The target is tubulin-specific chaperone A from Rhabditomorpha: MDPAALKQVKIQTSVVKRIMKEHACYTKEVEKELQKIEKMKSEARNEDDEYAIKKAEQVLQETRLMISDTARRCVRATEELRKLIKDCSLEECQELTEAKAQVEAASAALSS

The starting antibody Fv, with heavy (HC) and light (LC) chains each numbered sequentially: VH: EVQLVESGGGLVQPGGSLRLSCAASGYTFSDYWIHWVRQAPGKGLEWIGGIDPDFGIIIFSPKFKGRFTISADTSKNTAYLQMNSLRAEDTAVYYCARLQVLPGLDYWGQGTLVTVSS VL: DIQMTQSPSSLSASVGDRVTITCRASSSIALLGLHWYQQKPGKAPKLLIYSAILRQSGVPSRFSGSRSGTDFTLTISSLQPEDFATYYCQQSSGGITFGQGTKVEIK

Predicted complex (target, then binder):
């Protein structure tokens, strides 16, 4: 049993948790941005309003890219955590239990 | 109404310790990072670090690793900055502010003054 | 480790002038990760522009933000007396880094 291996598992579990939260935040933000743009389009009257819609659509495009980016980063981070769990000869402990649970949560969140 | 209130500042001797609190209200505490930012008299803003209270994830500016620690108590909606081995250059107003991924640091406390002198 | 170089460090301008403040990132950062703050003496910073180009609620339309490559710009189209303040850019693409600040003084 190796304290360094335990530390690696704990760190990588936190990395997966952070990326999953970022992904969820960007997903919620896209919904908010779409609602704002829909309202702006329904109320648009002039060129200034059209320019404001264009700026909001630019931000939406970037937010959507962050959803894809965080999803890819999450898959990679989860696979690294799986490898640490598999290669680790740690005795059953809370950190290993949390790591396995995090792998399951990440896989479930990204399958939709 | 979203509010952040810092407390625990004051006068402390060099080498001393002090714990600052950031009490949050008006929103779901675990949905946002709490960040600590300081400002020495007449100087700019300097990021110290932050905590995601949901998962207990902490990040630090490389400058502050070792002497400062960050924690949170979700039952009290409060984040903490523990400062140890204080030096004169740590004299500053200390702010807490919240952050989701977007928008930026949208709500700030009014700050608490820490003065380190003999 | 992304450094934000803000310029100028101070400026003086008259009411009604167009004011431009620039913040340069040491490496590419996303539009979403750049923000602008206003700070008046004795007060906490206040978010003005988020995602480099969007105004925070309640911010007057004379404030705008833009990006060109690694250069980010805050513009005040017609400076008002209440715009006396120090302005900071801030990135959140890797940790958090503030620019050094720009103090705006009225002549």
């Amino acid at each position: 049993m190796d304290p360094a291996a335990l530390k690696q598992v704990k760190i990588q579990t936190s990395v997966v948790k952070r990326i999953m939260k970022e992904h969820a935040c960007y997903t919620k933000e896209v919904e908010k941005e779409l609602q704002k743009i829909e309202k702006m389009k329904s109320e648009a009257r002039n060129e200034d309003d059209e320019y404001a819609i264009k700026k909001a659509e630019q931000v939406l495009q970037e937010t959507r890219l962050m959803i894809s980016d965080t999803a890819r980063r999450c898959v990679r981070a989860t696979e690294e955590l799986r490898k640490l769990i598999k290669d680790c000869s740690l005795e059953e402990c809370q950190e290993l239990t949390e790591a396995k649970a995090q792998v399951e949560a990440a896989s479930a969140a990204l399958s939709s | 109404e979203v509010q952040l209130v810092e407390s625990g500042g004051g006068l402390v001797q060099p080498g001393g310790s002090l714990r600052l609190s950031c009490a949050a209200s008006g929103y779901t505490f675990s949905d946002y990072w709490i960040h600590w930012v300081r400002q020495a008299p007449g100087k700019g803003l300097e990021w110290i670090g932050g905590i995601d209270p949901d998962f207990g994830i902490i990040i630090f500016s490389p400058k502050f690793k070792g002497r400062f620690t960050i924690s949170a108590d979700t039952s009290k909606n409060t984040a903490y900055l523990q400062m140890n081995s204080l030096r004169a250059e740590d004299t500053a107003v200390y702010y807490c502010a919240r952050l989701q991924v977007l928008p930026g640091l949208d709500y700030w406390g009014q700050g608490t003054l820490v003065t380190v002198s003999s | 480790d992304i450094q934000m170089t803000q310029s100028p460090s101070s400026l003086s301008a008259s009411v009604g002038d167009r004011v431009t403040i620039t913040c340069r990132a040491s490496s590419s950062i996303a539009l979403l990760g750049l923000h602008w703050y206003q700070q008046k003496p004795g007060k906490a910073p206040k978010l003005l522009i988020y995602s480099a180009i969007l105004r925070q609620s309640g911010v007057p339309s004379r404030f705008s933000g833009s990006r060109s490559g690694t250069d980010f710009t805050l513009t005040i189209s017609s400076l008002q007396p209440e715009d006396f303040a120090t302005y900071y850019c801030q990135q959140s693409s890797g940790g958090i880094t503030f620019g050094q600040g720009t103090k705006v003084e009225i002549k």

All structures and binding outcomes here are computed, not measured.

## Round 1

With HC Asp52Val + HC Gln100Tyr in place, the target is predicted to be engaged worse than by the starting design, which remains the working design. Valine cannot keep HC Asp52's salt bridge to target Lys21, and tyrosine adds bulk where HC Gln100 meets target Cys25. The variant has no reliable pose, and either mutation could be responsible.

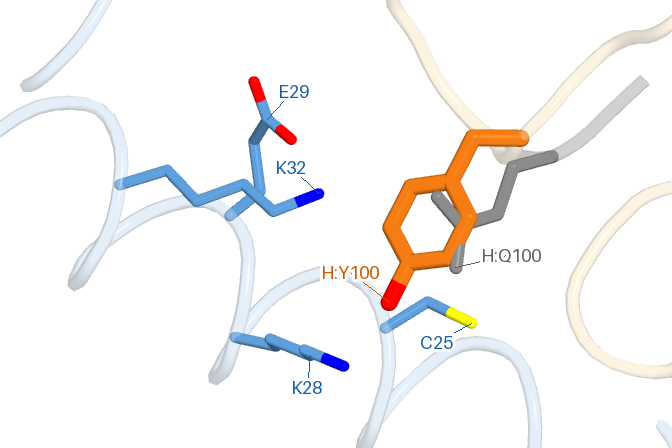
HC Gln100Tyr near target Cys25 and Glu29, with the old side chain gray, the new one orange and target residues blue. Each close-up shows one of several predicted models, with close polar atoms joined by dashes; the description keeps to bonds found in a majority of the models.

## Round 2

In the HC Leu102Ile + LC Ser93Tyr mutant, predicted binding is preserved. HC residue 102 shifts from target Glu29 to Tyr26, and LC Tyr93 reaches target Met66, where serine had no steady partner. The added contact brings no net gain, so neither mutation is kept.

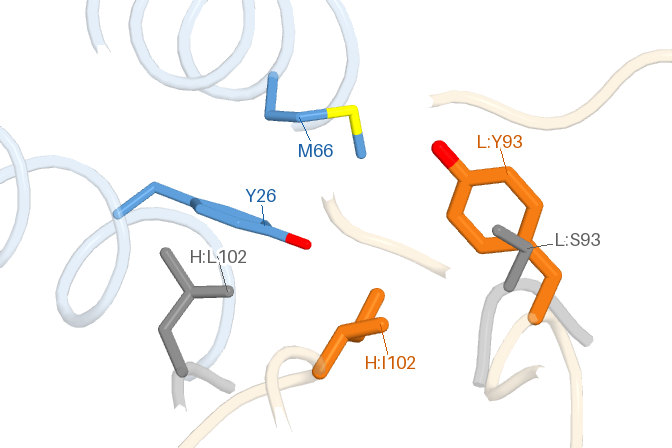
HC Leu102Ile + LC Ser93Tyr with target Tyr26 and Met66, the old binder overlaid on the new pose.

## Round 3

Predicted binding for HC Gln100Glu + LC Leu54Ile is worse than the working design's, and both are dropped. The original residues rest against target Cys25 and Val59, respectively; their replacements cannot be placed reliably. A new negative charge near target Glu29 may be unfavorable, as may isoleucine's different branching.

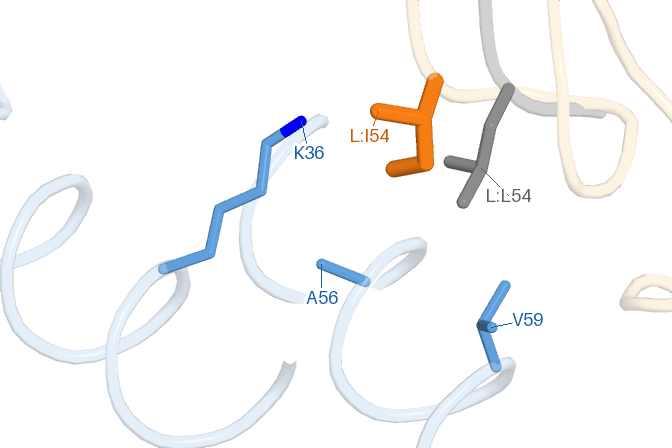
LC Leu54Ile with target Lys36, Ala56 and Val59.

## Round 4

If the binder acquires HC Phe55Arg + HC Val101Arg, the complex is expected to be less stable. HC Phe55 lies against target Lys17 and Lys21, which could repel arginine, while HC Val101 fits against target Glu22, Cys25 and Tyr26, where arginine may be too long. No dependable pose emerges, and the pair is discarded.

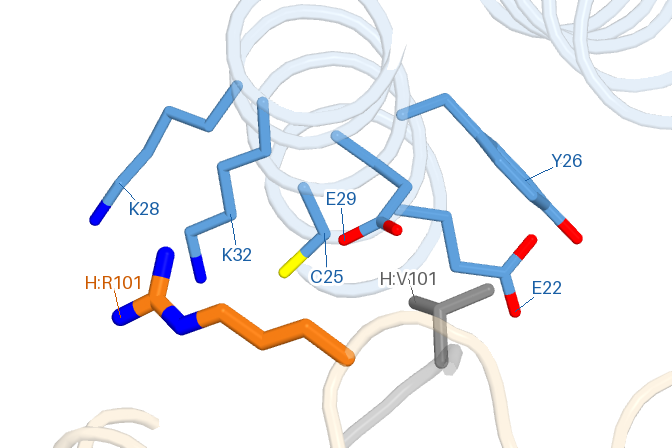
HC Val101Arg overlaid on the earlier pose, near target Glu22, Cys25 and Tyr26.

## Round 5

The HC Leu102Val + LC Ile53Gly variant seems, as modelled, to bind about as strongly as the working design. HC Val102 still meets target Glu29. LC Ile53 covered target Lys55, Gln58 and Val59, whereas glycine only grazes Lys55. New contacts, LC Leu31 with target Val59 and LC Leu54 with target Ala56, may compensate. The working design stands.

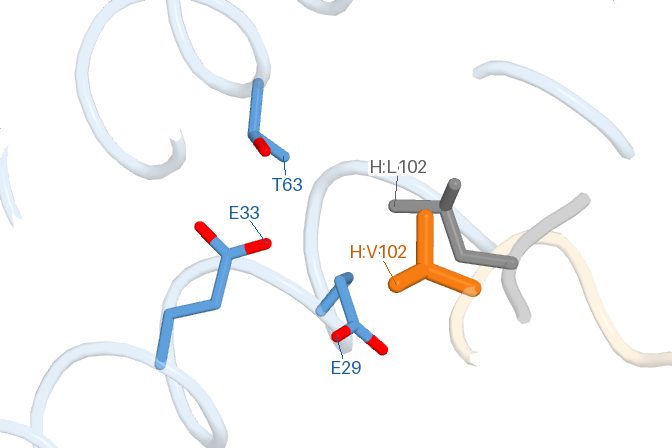
HC Leu102Val with target Glu29, Glu33 and Thr63.

## Round 6

The predicted effect of HC Asp54Asn + HC Val101Leu on binding is a large reduction. Asparagine removes the charge that pairs HC Asp54 with target Lys21, and leucine enlarges the side chain facing target Cys25. The lost salt bridge is a plausible cause, though no trustworthy pose confirms it. Neither mutation is kept.

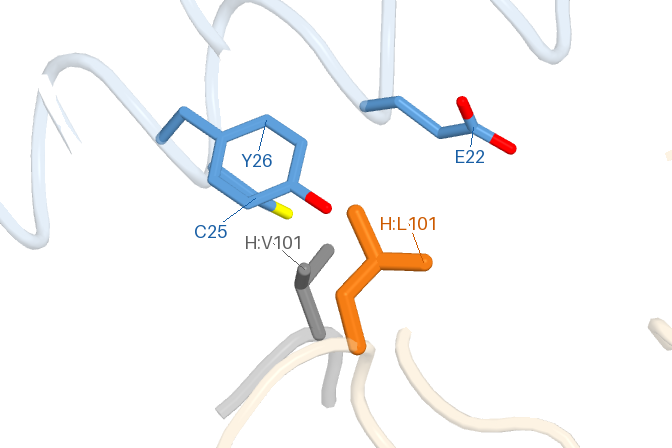
HC Val101Leu with target Glu22, Cys25 and Tyr26.

## Round 7

With HC Val101His + LC Leu31Arg in place, predicted engagement is far worse, and both are dropped. Two hydrophobic contacts turn polar: HC Val101 against target Cys25 and Tyr26, and LC Leu31 against target Gln58 and Glu62. The larger replacements may fit poorly, but their positions are uncertain.

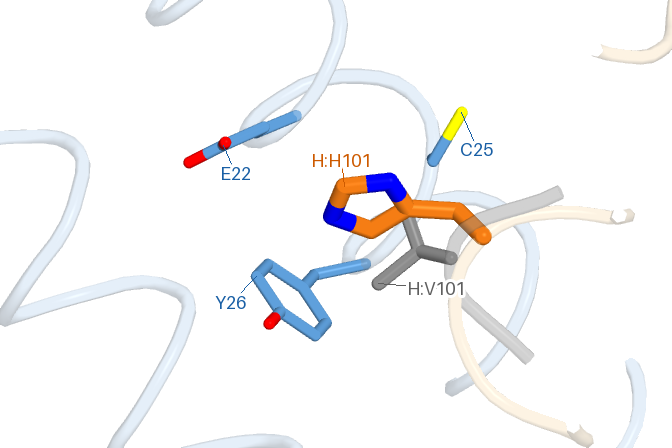
HC Val101His with target Glu22, Cys25 and Tyr26.

## Round 8

In the HC Asp54Thr + LC Ser51Ile mutant, computed binding is greatly diminished. Threonine cannot form HC Asp54's salt bridge to target Lys21, and isoleucine may crowd the spot where the small LC Ser51 meets target Val59. The variant lacks a reliable pose and is set aside.

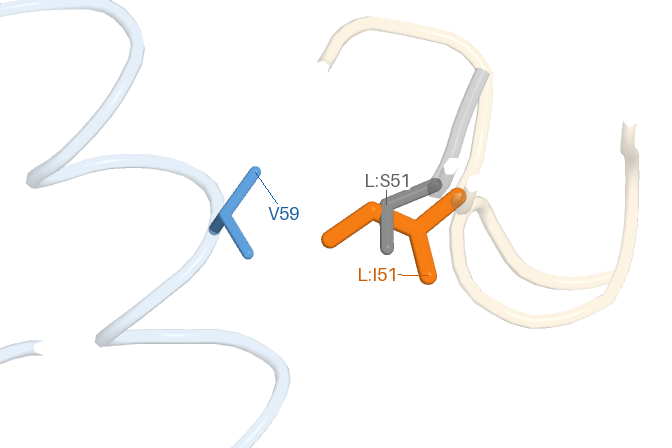
LC Ser51Ile overlaid on the earlier pose, beside target Val59.

## Round 9

Modelled binding for HC Ile57Arg + LC Leu31Met falls below that of the working design, which stays. HC Ile57 lies against target Arg18, so arginine would probably bring like charges together. Methionine replaces a branched side chain on target Gln58 and Glu62 with a more flexible one. The new contacts are unresolved.

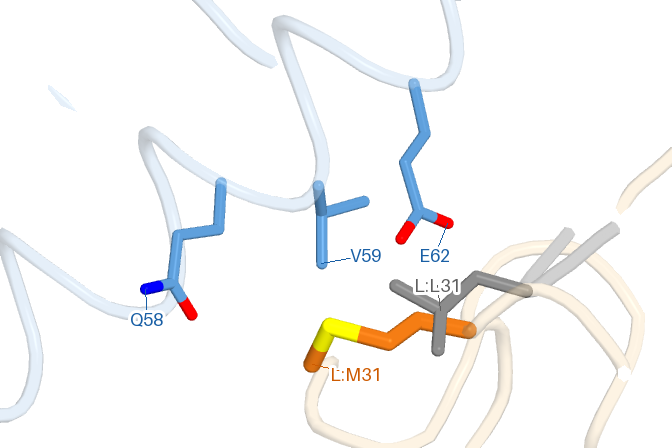
LC Leu31Met with target Gln58, Val59 and Glu62.

## Round 10

Given HC Asp54Asn + LC Ala30Lys, the complex is expected to be less stable. LC Ala30 only brushes target Glu62, with which lysine could in principle pair, but no dependable pose shows this. Neutralizing HC Asp54, a partner of target Lys21, again accompanies a loss, suggesting that its charge matters. Both mutations are dropped.

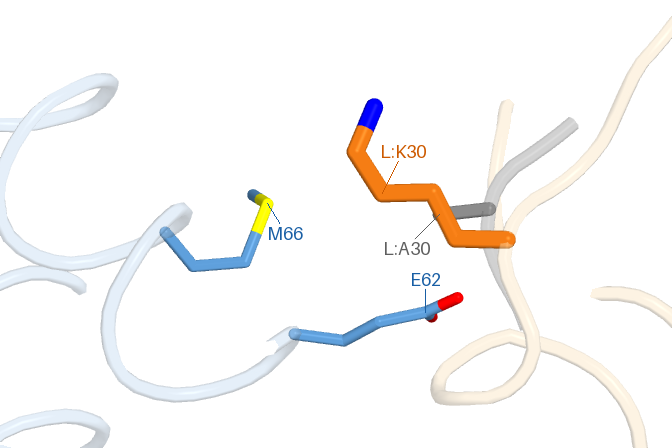
LC Ala30Lys with target Glu62 and Met66.

## Round 11

The LC Tyr50Asp + LC Ser51Asp variant is predicted to bind far less strongly and is discarded. LC Tyr50 lightly touches target Lys36, and LC Ser51 sits on target Val59. The variant cannot be placed with confidence, but burying two carboxylates near that hydrophobic valine is probably costly.

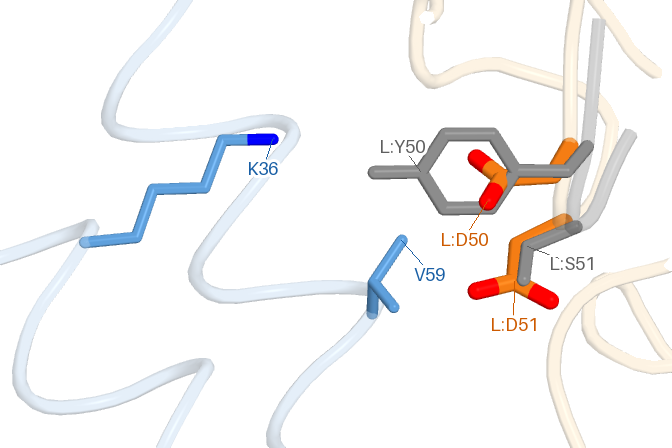
LC Tyr50Asp + LC Ser51Asp with target Lys36 and Val59.

## Round 12

The computed effect of HC Ser30Asp + HC Val101Leu is neutral. HC residue 30 trades a backbone hydrogen bond with target Lys21 for a glancing contact. HC Leu101 keeps target Cys25 but loses Glu22 and Tyr26. Leucine's tolerance here points to HC Asp54Asn as the likelier problem in round 6. The working design is unchanged.

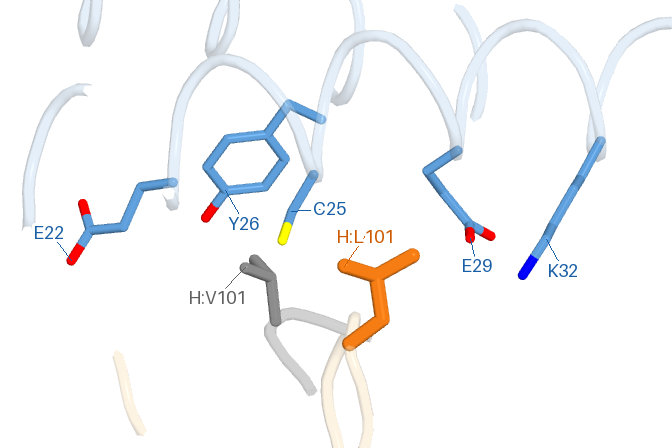
HC Val101Leu with target Glu22, Cys25, Tyr26 and Glu29.

## Round 13

With HC Asp52Trp + LC Ala30Leu in place, the target is predicted to be engaged better, and both join the working design. HC Trp52 gives up the salt bridge to target Lys21 but spreads across Lys17, Arg18 and Lys21, whose long, cationic side chains suit an aromatic ring. LC Leu30 presses against target Glu62, which alanine hardly reached.

Elsewhere, LC Leu31 gains target Val59, LC Leu54 gains target Ala56, and LC Leu32 adds a backbone hydrogen bond to target Glu62, while HC Asp54 loses its bridge to target Lys21. Broader packing appears to outweigh the lost charge pairs, though neither mutation can be credited alone.

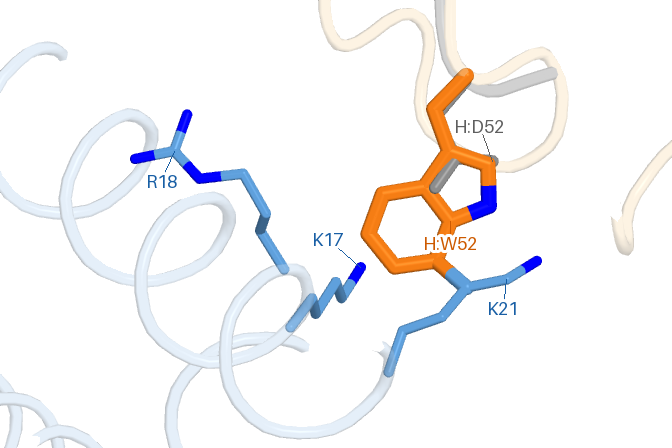
HC Asp52Trp with target Lys17, Arg18 and Lys21.

## Round 14

In the LC Leu32Gln + LC Arg55Leu mutant, predicted binding is diminished. LC Gln32 stays against target Glu62 and Thr63, and hydrogen-bonds to Thr63 and the Val59 backbone, while LC Leu30 reaches target Met66. However, backbone hydrogen bonds from LC residue 32 to target Glu62 and from LC residue 55 to target Lys36 disappear, perhaps outweighing the gains. Neither mutation is kept.

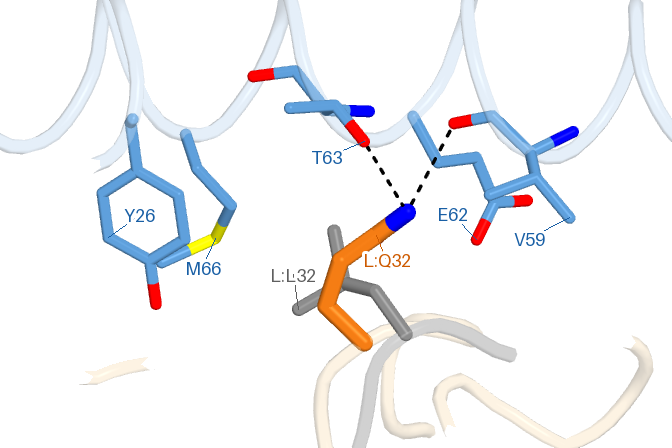
LC Leu32Gln with target Val59, Glu62 and Thr63.

## Round 15

Predicted binding for HC Asp54Glu + LC Arg55Leu is better than the working design's, and both are carried forward. HC Glu54 restores the salt bridge to target Lys21, plausibly through its longer reach. LC Leu55 this time retains the backbone hydrogen bond to target Lys36, which evidently needs no arginine. That makes LC Leu32Gln the likelier liability in round 14.

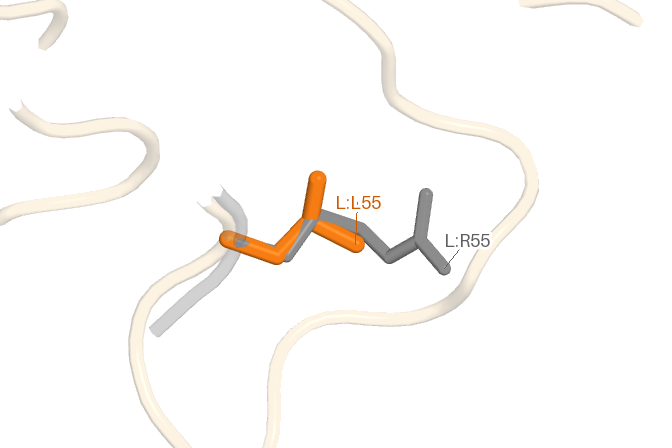
LC Arg55Leu, with no target residue close enough to draw.

## Round 16

Once the binder acquires HC Ile57Val + LC Leu54Phe, the complex is expected to be more stable, and both are adopted. LC Phe54 meets the same target residues as leucine, Glu33, Lys36, Ala56 and Val59, and may fill that space better. The shorter HC Val57 mostly withdraws from target Arg18.

LC Arg67 gains a backbone hydrogen bond to target Tyr51, while LC Gly65 loses one to target Lys55 and LC Ser51 eases off target Val59. These mixed changes do not settle the source of the gain.

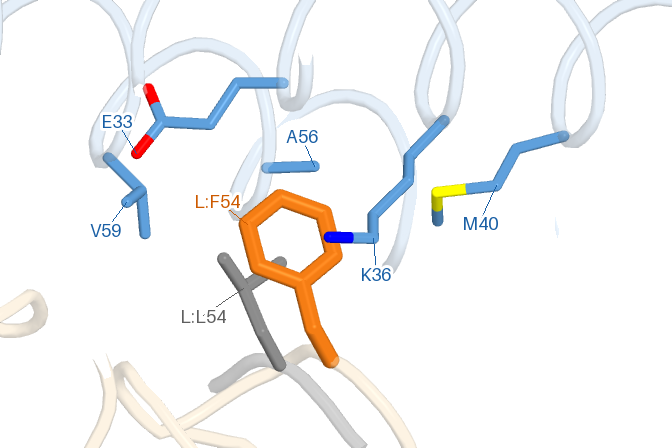
LC Leu54Phe with target Glu33, Lys36, Met40, Ala56 and Val59.

## Round 17

The HC Glu54Arg + LC Ser51Ile variant seems, as modelled, to bind far less strongly and is rejected. Arginine puts a positive charge where HC Glu54 paired with target Lys21, and isoleucine adds bulk where LC Ser51 skims target Val59. Repulsion and crowding are both plausible, with no reliable pose to distinguish them.

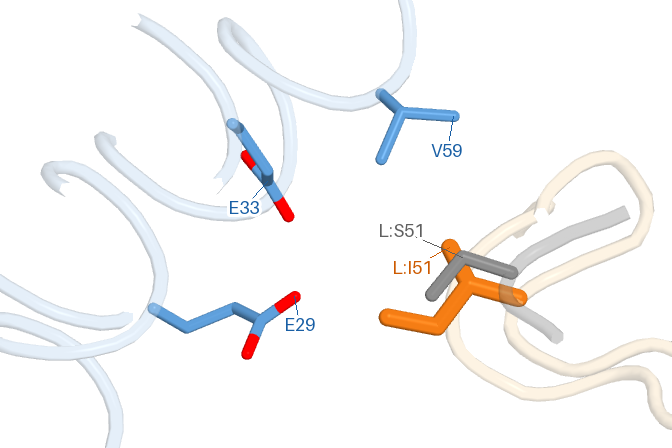
LC Ser51Ile with target Glu29, Glu33 and Val59.

## The final design

The best design comes from round 16 and is predicted to bind far better than the start, with a confidently modelled interface. It carries HC Asp52Trp + HC Asp54Glu + HC Ile57Val + LC Ala30Leu + LC Leu54Phe + LC Arg55Leu.

Final sequence: VH: EVQLVESGGGLVQPGGSLRLSCAASGYTFSDYWIHWVRQAPGKGLEWIGGIWPEFGVIIFSPKFKGRFTISADTSKNTAYLQMNSLRAEDTAVYYCARLQVLPGLDYWGQGTLVTVSS VL: DIQMTQSPSSLSASVGDRVTITCRASSSILLLGLHWYQQKPGKAPKLLIYSAIFLQSGVPSRFSGSRSGTDFTLTISSLQPEDFATYYCQQSSGGITFGQGTKVEIK

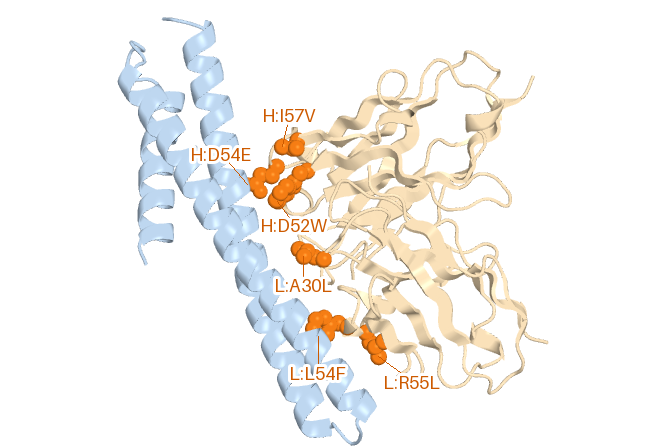
The final complex, with the target pale blue, the binder pale orange and side chains that differ from the start as orange spheres.

## What the target wants

At the target's basic patch of Lys17, Arg18 and Lys21, the predictions favor aromatic rings supported by acids. HC Trp52 and HC Phe55 supply the packing, while HC Glu54 and HC Asp31 pair with target Lys21. Further along that helix, target Cys25, Tyr26 and Glu29 suit aliphatic residues at HC 101 and 102, with some freedom of shape.

Around target Val59 and Glu62, the predictions favor hydrophobic side chains: leucines at LC 30 to 32, with backbone hydrogen bonds to target Glu62, and phenylalanine at LC 54. The side chain at LC 53 appears less essential.

They disfavor neutral or positive residues at HC 54, arginine at HC 55 or 57, large polar residues at HC 101, and bulk or negative charge at LC 51. Replacing HC Gln100, LC Leu31 or LC Leu32 also accompanies predicted losses. Because all mutations come in pairs, each single-position preference remains an inference.